We start with a nanobody of 115 residues, modelled against a bacterial phage tail assembly protein.

The target sequence is: MKKNITLTINGDDIRFEVDNDDYNKFVNEMQPTSKVAPAQNFLMRTVVADDKDALKKLLELPGAGIDIVGNLVQEYTPALSITVGKSSVPPSE

The starting nanobody is: QVQLQESGGGLVQAGGSLRLSCAVSGIIASEYVMYWYRQAPGKQRELVAIIFRKGGTVYADSAKGRFTISRDNTKNTVYLQMDNLKPEDTAVYYCNAFRLTDDYWGQGTQVTVSS

Backbone model:
């Protein structure tokens, strides 16, 4: 299932089309010593063509790729932060 | 000095559960992307789960539906809840914190799942 996601990054709207193949490829490319490249590949693979140059410019910023992926994944899998009834007593700590 | 200390490993029967903890000192865990990796004997270290700074999560196919990564910011601790464990989950599990040029690793905790 392909999802269309728009992120606003430094005032620019960057649009992405993400499916499970893109997500799985990102996971499969992750290595202990190579975290930045899989993130950049994921973003460049999923960005809408018209927004590609704007994304490339943002990726020149240190650490931007991984942070953008984090936001993209959160939007792609929104149900993962669901409340679970079995621990319903809120900790007051 | 930055320390990531894993705990909660051990011997467990297939179908059982364990919760791994990664106690973090010297940095604030919520400012880092936090990872669990594992390495089985004779295999390469592989990704298990990620929790990003803003709470998004990613799981490897082998972990999906059985493992849950979480973070408790009040304890500066990251967890990996492992349910329905299988013998193929036997490995050393490593906690990893990554940001910019910072790449910190724990020493690992052994998980052994018997059939």
């Amino acid at each position: 299932m392909k999802k269309n996601i728009t992120l606003t990054i430094n005032g620019d709207d960057i649009r992405f089309e993400v499916d499970n193949d893109d997500y799985n490829k990102f996971v499969n490319e992750m290595q202990p010593t190579s975290k930045v490249a899989p993130a950049q590949n994921f973003l460049m693979r999923t960005v809408v063509a018209d927004d590609k140059d704007a994304l490339k410019k943002l990726l020149e910023l240190p650490g931007a790729g991984i942070d953008i992926v984090g936001n993209l994944v959160q939007e792609y899998t929104p149900a993962l932060s669901i409340t679970v009834g079995k621990s319903s007593v809120p900790p007051s700590e | 000095q930055v320390q990531l200390q894993e705990s909660g490993g051990g011997l467990v029967q297939a179908g059982g559960s364990l919760r791994l903890s990664c106690a973090v000192s010297g940095i604030i865990a919520s400012e880092y992307v936090m990872y669990w990796y594992r390495q089985a004997p004779g295999k390469q270290r592989e990704l298990v789960a990620i929790i990003f700074r803003k709470g998004g999560t990613v799981y490897a196919d082998s972990a999906k539906g059985r493992f849950t990564i979480s973070r408790d910011n009040t304890k500066n601790t990251v967890y990996l809840q492992m349910d329905n464990l299988k013998p193929e989950d036997t490995a050393v599990y490593y906690c990893n914190a990554f940001r910019l040029t910072d790449d910190y690793w724990g020493q690992g905790t052994q998980v052994t799942v018997s059939s």

Residues are numbered sequentially along each chain, without an antibody numbering scheme. Every structure and every verdict here comes from a computer prediction, and none from a laboratory measurement.

The nanobody sits against a largely helical surface. Its CDR2 residues Ile50, Phe52 and Val58 cover the target's Tyr23, Phe26, Ile66, Val69, Gly70 and Val73, while its Arg53 forms a salt bridge with Asp67. The target's Lys35 is surrounded by the binder's Tyr35, Tyr37, Asn96, Phe98 and Asp103. Framework side chains also take part, cradling the target loop from Met30 to Pro32. This design is our first baseline, and each candidate is built from, and compared with, the best design up to that point.

We begin in CDR3 with F98E, which is predicted to impair binding. The binder's Phe98 lies against the target's Lys35, Val36 and Ile66, and with glutamate there the model cannot settle on a binding arrangement. An acid near a lysine may look attractive, but it probably makes a poor substitute for a ring covering two hydrophobic side chains. We keep Phe98.

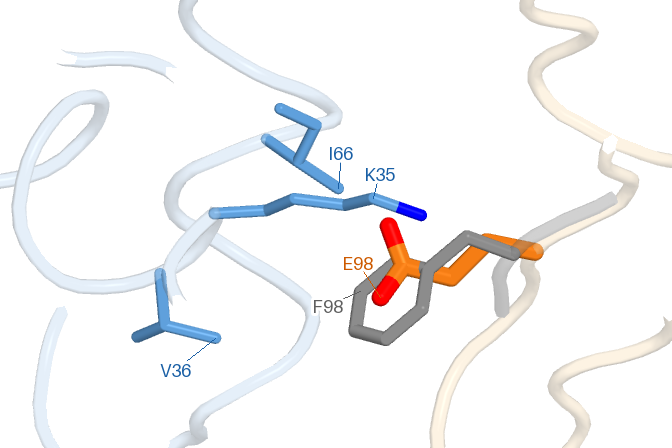
F98E beside the target's Lys35, Val36 and Ile66, with the old side chain in gray, the new one in orange and target residues in blue. The close-ups each come from a single predicted structure, whose polar contacts are dashed; the text follows the consensus of the predictions, so the two can differ.

Next comes K54N/Y59F in CDR2, a pair predicted to improve binding. The binder's Lys54 only grazes the target's Asn71 and Gln74, whereas Asn54 hydrogen bonds to both and to the backbone of Gly70. Position 59 keeps its backbone hydrogen bond to the target's Tyr23. The short amide, able to both donate and accept hydrogen bonds, is a plausible source of the gain, but neither mutation is tested alone. Both enter the baseline.

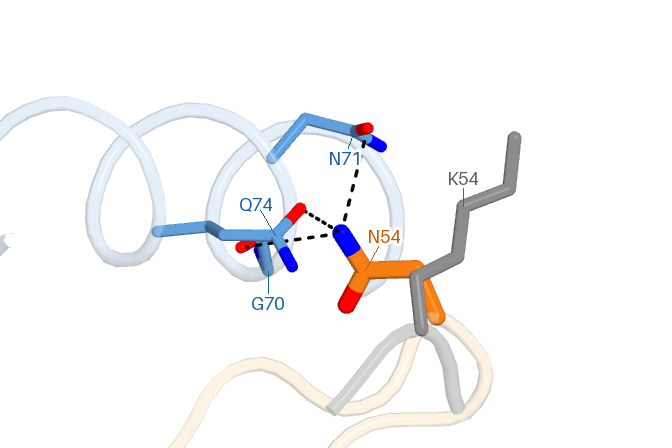
K54N with the target's Gly70, Asn71 and Gln74.

The candidate V58T is predicted to be deleterious. The binder's Val58 touches the target's Tyr23, Phe26 and Val73, and threonine retains only Tyr23, although the binder's Lys64 now reaches that ring too. The two side chains have nearly the same shape, so the likely problem is a hydroxyl where this hydrophobic patch suits a methyl. Valine stays.

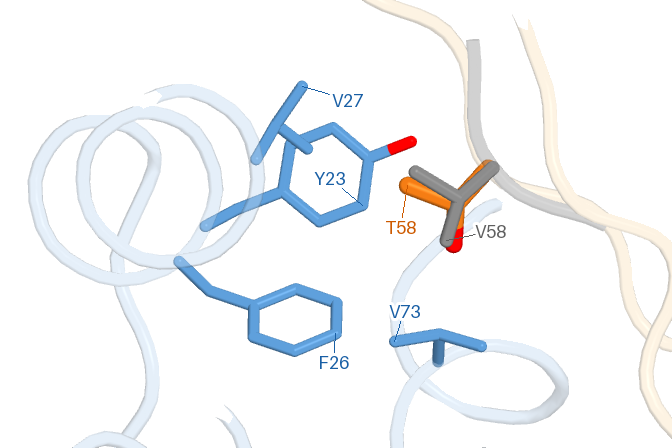
V58T among the target's Tyr23, Phe26, Val27 and Val73.

With G56A, also in CDR2, binding is predicted to improve. Glycine makes only marginal contact with the target's Gly70 and Gln74, while the added methyl rests against Gln74. It may fill a small gap, and alanine may also steady the loop. The gain comes even though the binder's Phe52 loses a contact with Val73 and its Phe59 loses the backbone hydrogen bond to Tyr23. Ala56 is carried forward.

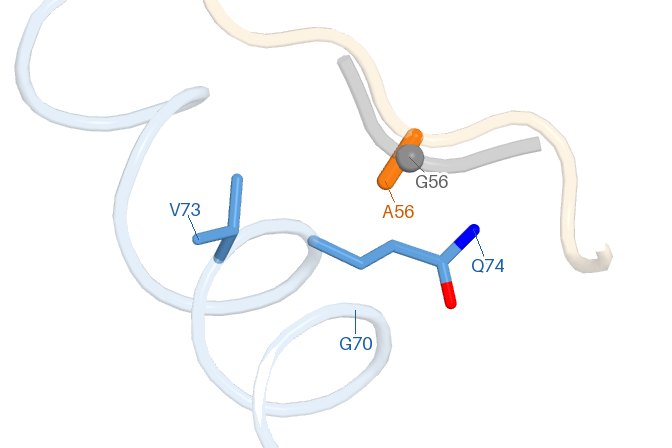
G56A near the target's Gly70, Val73 and Gln74.

Now take V58I/F59Y, which is predicted to impair binding. The larger Ile58 keeps the target's Tyr23 but trades Val73 for Val27, and position 59 remains at the fringe with either ring. Elsewhere, the binder's Leu47 gains Val27, its Phe52 and Ala56 gain Val73, and its Phe98 loses Ile66. The extra bulk may shift how the nanobody sits, though we cannot separate the two mutations. Added contacts evidently need not mean a better fit, and the baseline stands.

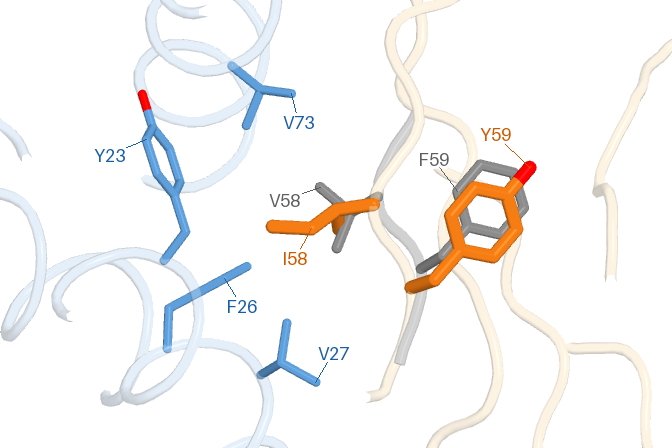
V58I/F59Y with the target's Tyr23, Phe26, Val27 and Val73.

For N54Y, the prediction is a large loss of binding. The binder's Asn54 hydrogen bonds to the target's Gly70 backbone, Asn71 and Gln74, whereas tyrosine merely brushes the latter two. Its hydroxyl sits at the end of a long, rigid side chain, probably too far out to serve the same partners. We retain asparagine.

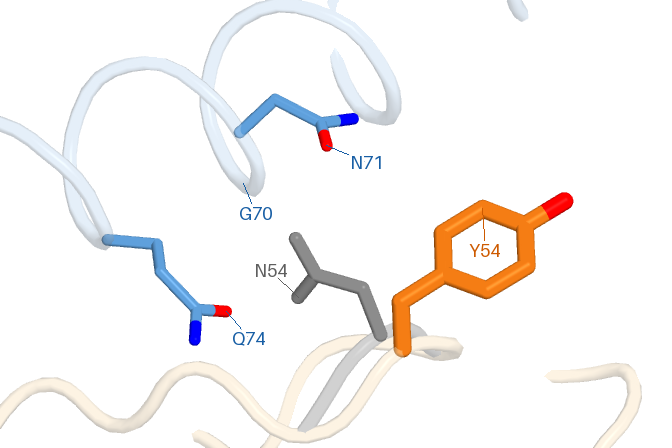
N54Y beside the target's Gly70, Asn71 and Gln74.

At the same position, N54D is predicted to be strongly deleterious. Aspartate lies against the target's Gly70 and Asn71 and finds a hydrogen bond to the Asn71 backbone, but the original bonds are gone. It matches asparagine in size, yet it is charged and lacks the amide's hydrogen bond donor. Taken with lysine and tyrosine, this suggests that the site needs both a short reach and a neutral amide. Asn54 remains.

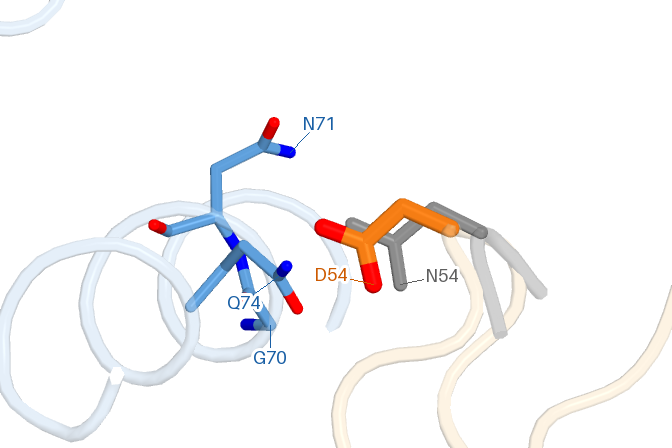
N54D with the target's Gly70, Asn71 and Gln74.

The double mutation I50L/A56D is predicted to impair binding severely. In the baseline, the binder's Ile50 touches the target's Phe26 and its Ala56 touches Gln74. The candidate has no reliable modelled placement, so there are no new contacts to read. Different branching at 50 or a charge pressed against the helix at 56 could be responsible, and neither is adopted.

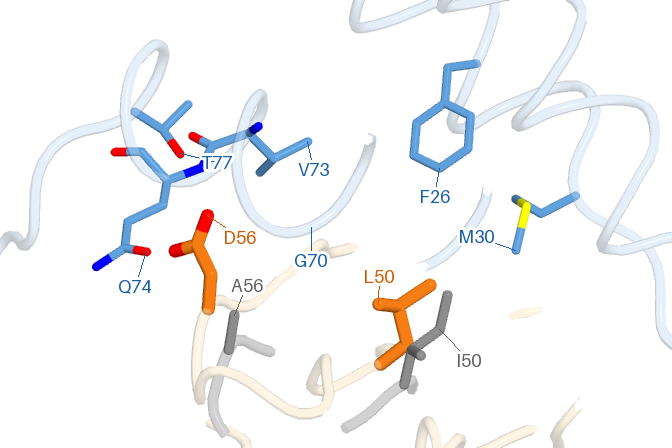
I50L/A56D with the target's Phe26, Met30, Gly70, Val73, Gln74 and Thr77.

Another pair, Y35F/F52L, brings a large predicted drop in binding. In CDR1, the binder's position 35 keeps its contacts with the target's Met30 and Lys35. In CDR2, Phe52 spans Phe26, Ile66, Val69 and Gly70, while leucine reaches only Ile66 and Gly70. The binder's Phe98 also loses Ile66, and new contacts from Ile50 to Met30 and from Asn54 to Gly70 do not compensate. Leucine may be too small to cover this patch, but the pair alone cannot establish that. The baseline is unchanged.

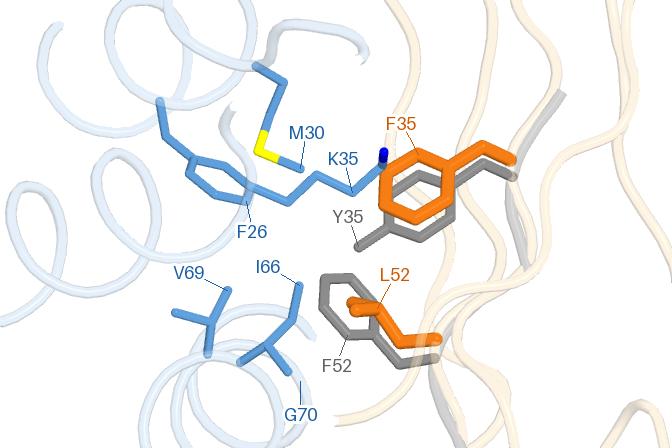
Y35F/F52L among the target's Phe26, Met30, Lys35, Ile66, Val69 and Gly70.

Back in CDR3, D103G is predicted to be deleterious. The binder's Asp103 forms a salt bridge with the target's Lys35, and glycine makes no lasting contact at all. The binder's Phe98 slips off Ile66 as well. Losing the charge pair is the simplest explanation, perhaps compounded by a floppier loop, so we keep Asp103.

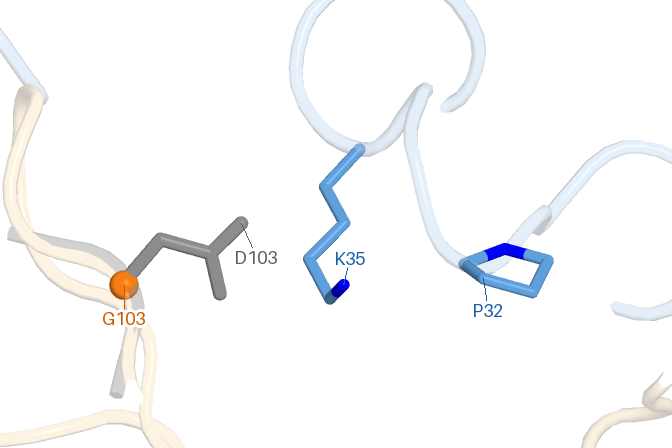
D103G near the target's Pro32 and Lys35.

The candidate T57I is predicted to be neutral. Threonine and isoleucine at this CDR2 position both only skim the target's Tyr23 and Val73, so the added hydrophobic surface probably has little to bury against. The binder's Ile50 loses its contact with Phe26 without an evident cost. Thr57 stays.

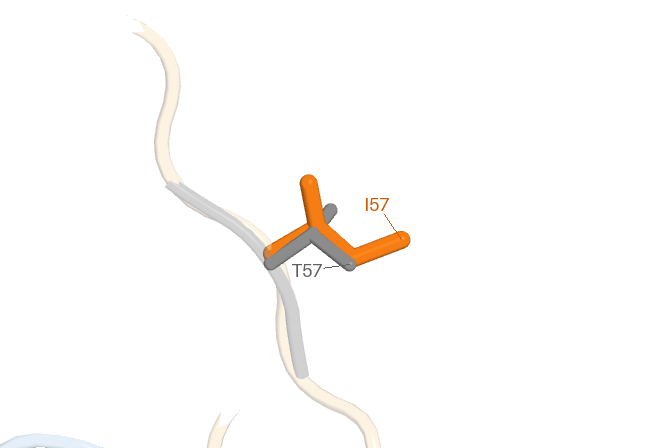
T57I, with no target residue close enough to be drawn.

On its own, Y35F leaves predicted binding essentially unchanged. Either ring on the binder lies against the target's Met30 and Lys35, so the hydroxyl appears dispensable. This also points to F52L as the likely cause of the earlier pair's large loss, although the two could interact. With nothing gained, the baseline keeps Tyr35.

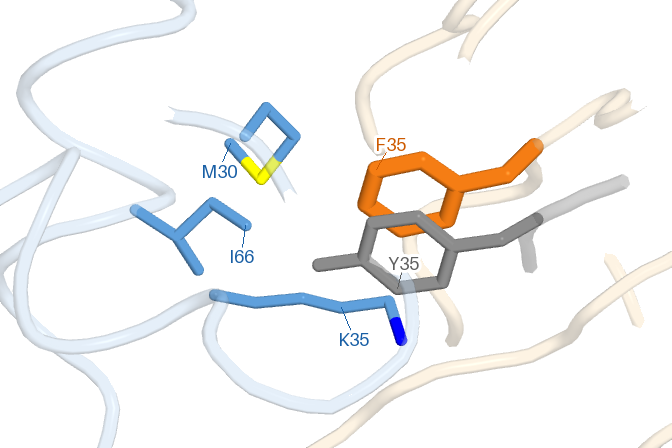
Y35F with the target's Met30, Lys35 and Ile66.

We turn to A56T, which is predicted to impair binding. Threonine keeps the contact with the target's Gln74 and adds Val73, while the binder's Ile50 moves from Phe26 to Met30. Since alanine outperforms both glycine and threonine, the space seems to suit one methyl, with a branched, polar side chain perhaps nudging CDR2 out of place. Alanine is retained.

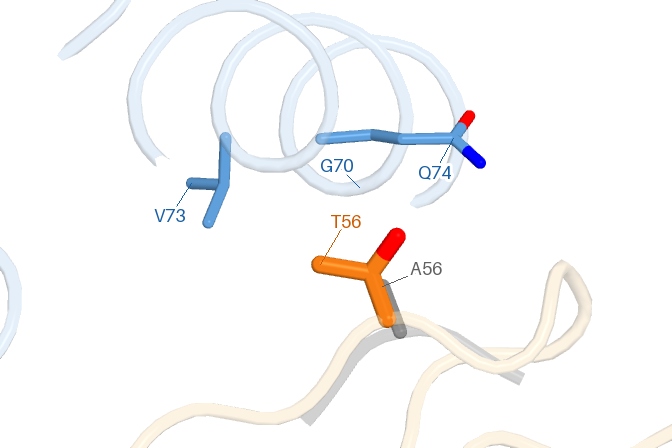
A56T beside the target's Gly70, Val73 and Gln74.

In CDR3, L100M is predicted to be deleterious. Both leucine and methionine rest on the target's Pro62, so the contacts do not explain the difference. The more flexible methionine may cost more to hold in place, but that is conjecture. Leu100 stays.

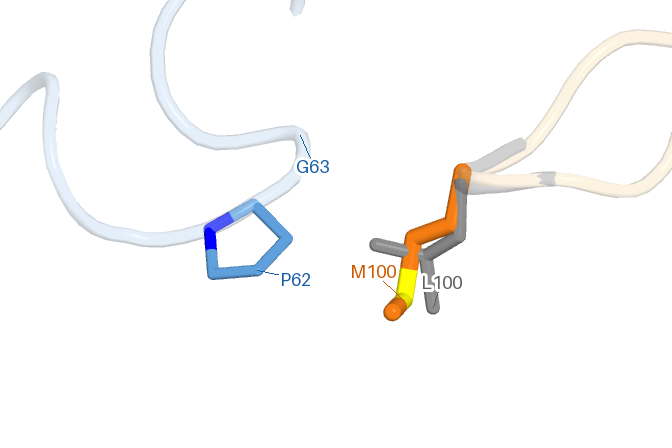
L100M near the target's Pro62 and Gly63.

With F59L, the predicted effect is neutral. In this baseline the binder's position 59 makes only glancing contact with the target's Tyr23 and Val27, whether it carries a ring or a branched chain. It appears to be a tolerant edge position, and we continue with Phe59.

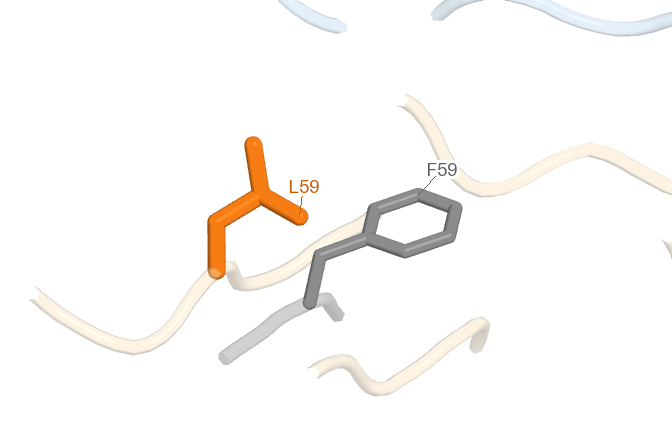
F59L, with no target residue near enough to be shown.

In CDR1, V33T is predicted to be beneficial. Valine and threonine both touch the target's Ile66, and the binder's Asn54 loses its hydrogen bond to Gln74, so the contacts offer no clear reason for the gain. Notice that the same substitution is unfavorable at position 58, which suggests that the surroundings decide whether a hydroxyl is welcome. Thr33 joins the baseline.

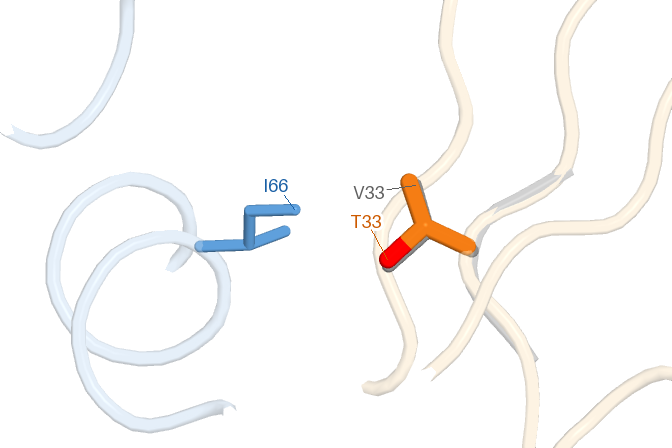
V33T beside the target's Ile66.

Nearby, E31D makes no appreciable difference to predicted binding. Neither acid on the binder holds a contact with the target, so shortening the side chain while keeping its charge presumably changes little at the interface. We keep Glu31.

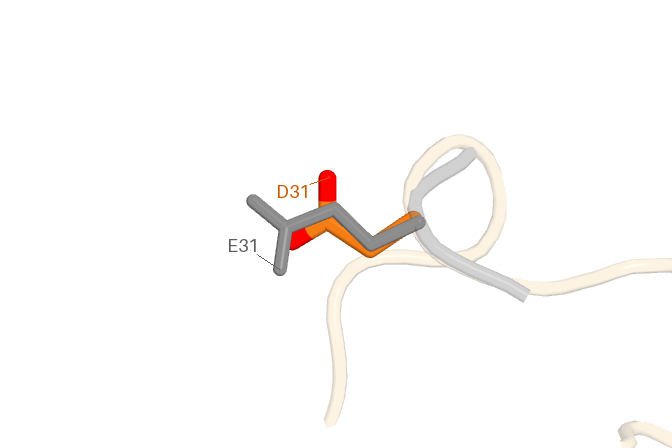
E31D, with no target residue within drawing range.

The candidate A56L/L100P is predicted to impair binding greatly. It replaces the binder's Ala56, against the target's Gln74, and its Leu100, against Pro62, and the model no longer finds a dependable way to seat the nanobody. Leucine could crowd the small space at 56, and proline could distort CDR3, but their effects cannot be told apart. Neither is carried forward.

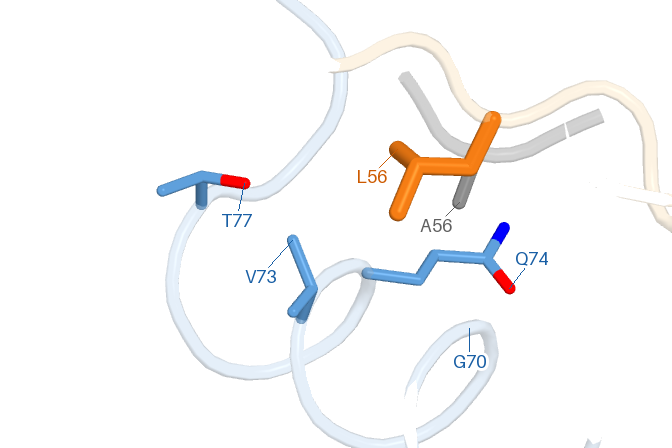
A56L with the target's Gly70, Val73, Gln74 and Thr77.

The best design overall therefore carries V33T/K54N/G56A/Y59F. It is predicted to bind far better than the starting nanobody, with moderate confidence in the modelled interface.

Its sequence is: QVQLQESGGGLVQAGGSLRLSCAVSGIIASEYTMYWYRQAPGKQRELVAIIFRNGATVFADSAKGRFTISRDNTKNTVYLQMDNLKPEDTAVYYCNAFRLTDDYWGQGTQVTVSS

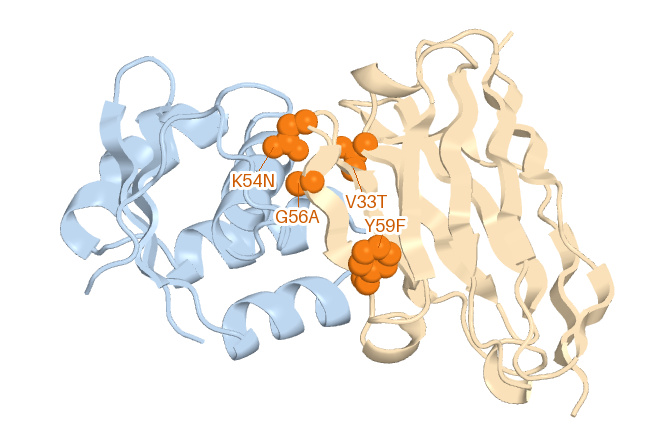
The final complex, with the target in pale blue, the binder in pale orange and the side chains that differ from the start as orange spheres.

So what does this target want from a binder? The predictions favor well-fitted hydrophobic cover: phenylalanine at binder position 52 over the target's Phe26, Ile66, Val69 and Gly70, phenylalanine at 98 over Lys35, Val36 and Ile66, valine at 58 against Tyr23, Phe26 and Val73, and leucine at 100 on Pro62. They favor asparagine at 54 to hydrogen bond with Gly70 and Asn71, alanine at 56 beside Gln74, threonine at 33 beside Ile66, and aspartate at 103 to pair with Lys35. The binder's Arg53, Asn96 and framework contacts persist in the final model, but their importance is untested.

Binder positions 31, 35, 57 and 59 tolerate the substitutions tried singly. What the predictions disfavor is an acid at 54 or 98, a bulky ring at 54, a hydroxyl at 58, methionine at 100, removal of the salt bridge at 103 and, with less certainty, a smaller side chain at 52 or anything larger than alanine at 56.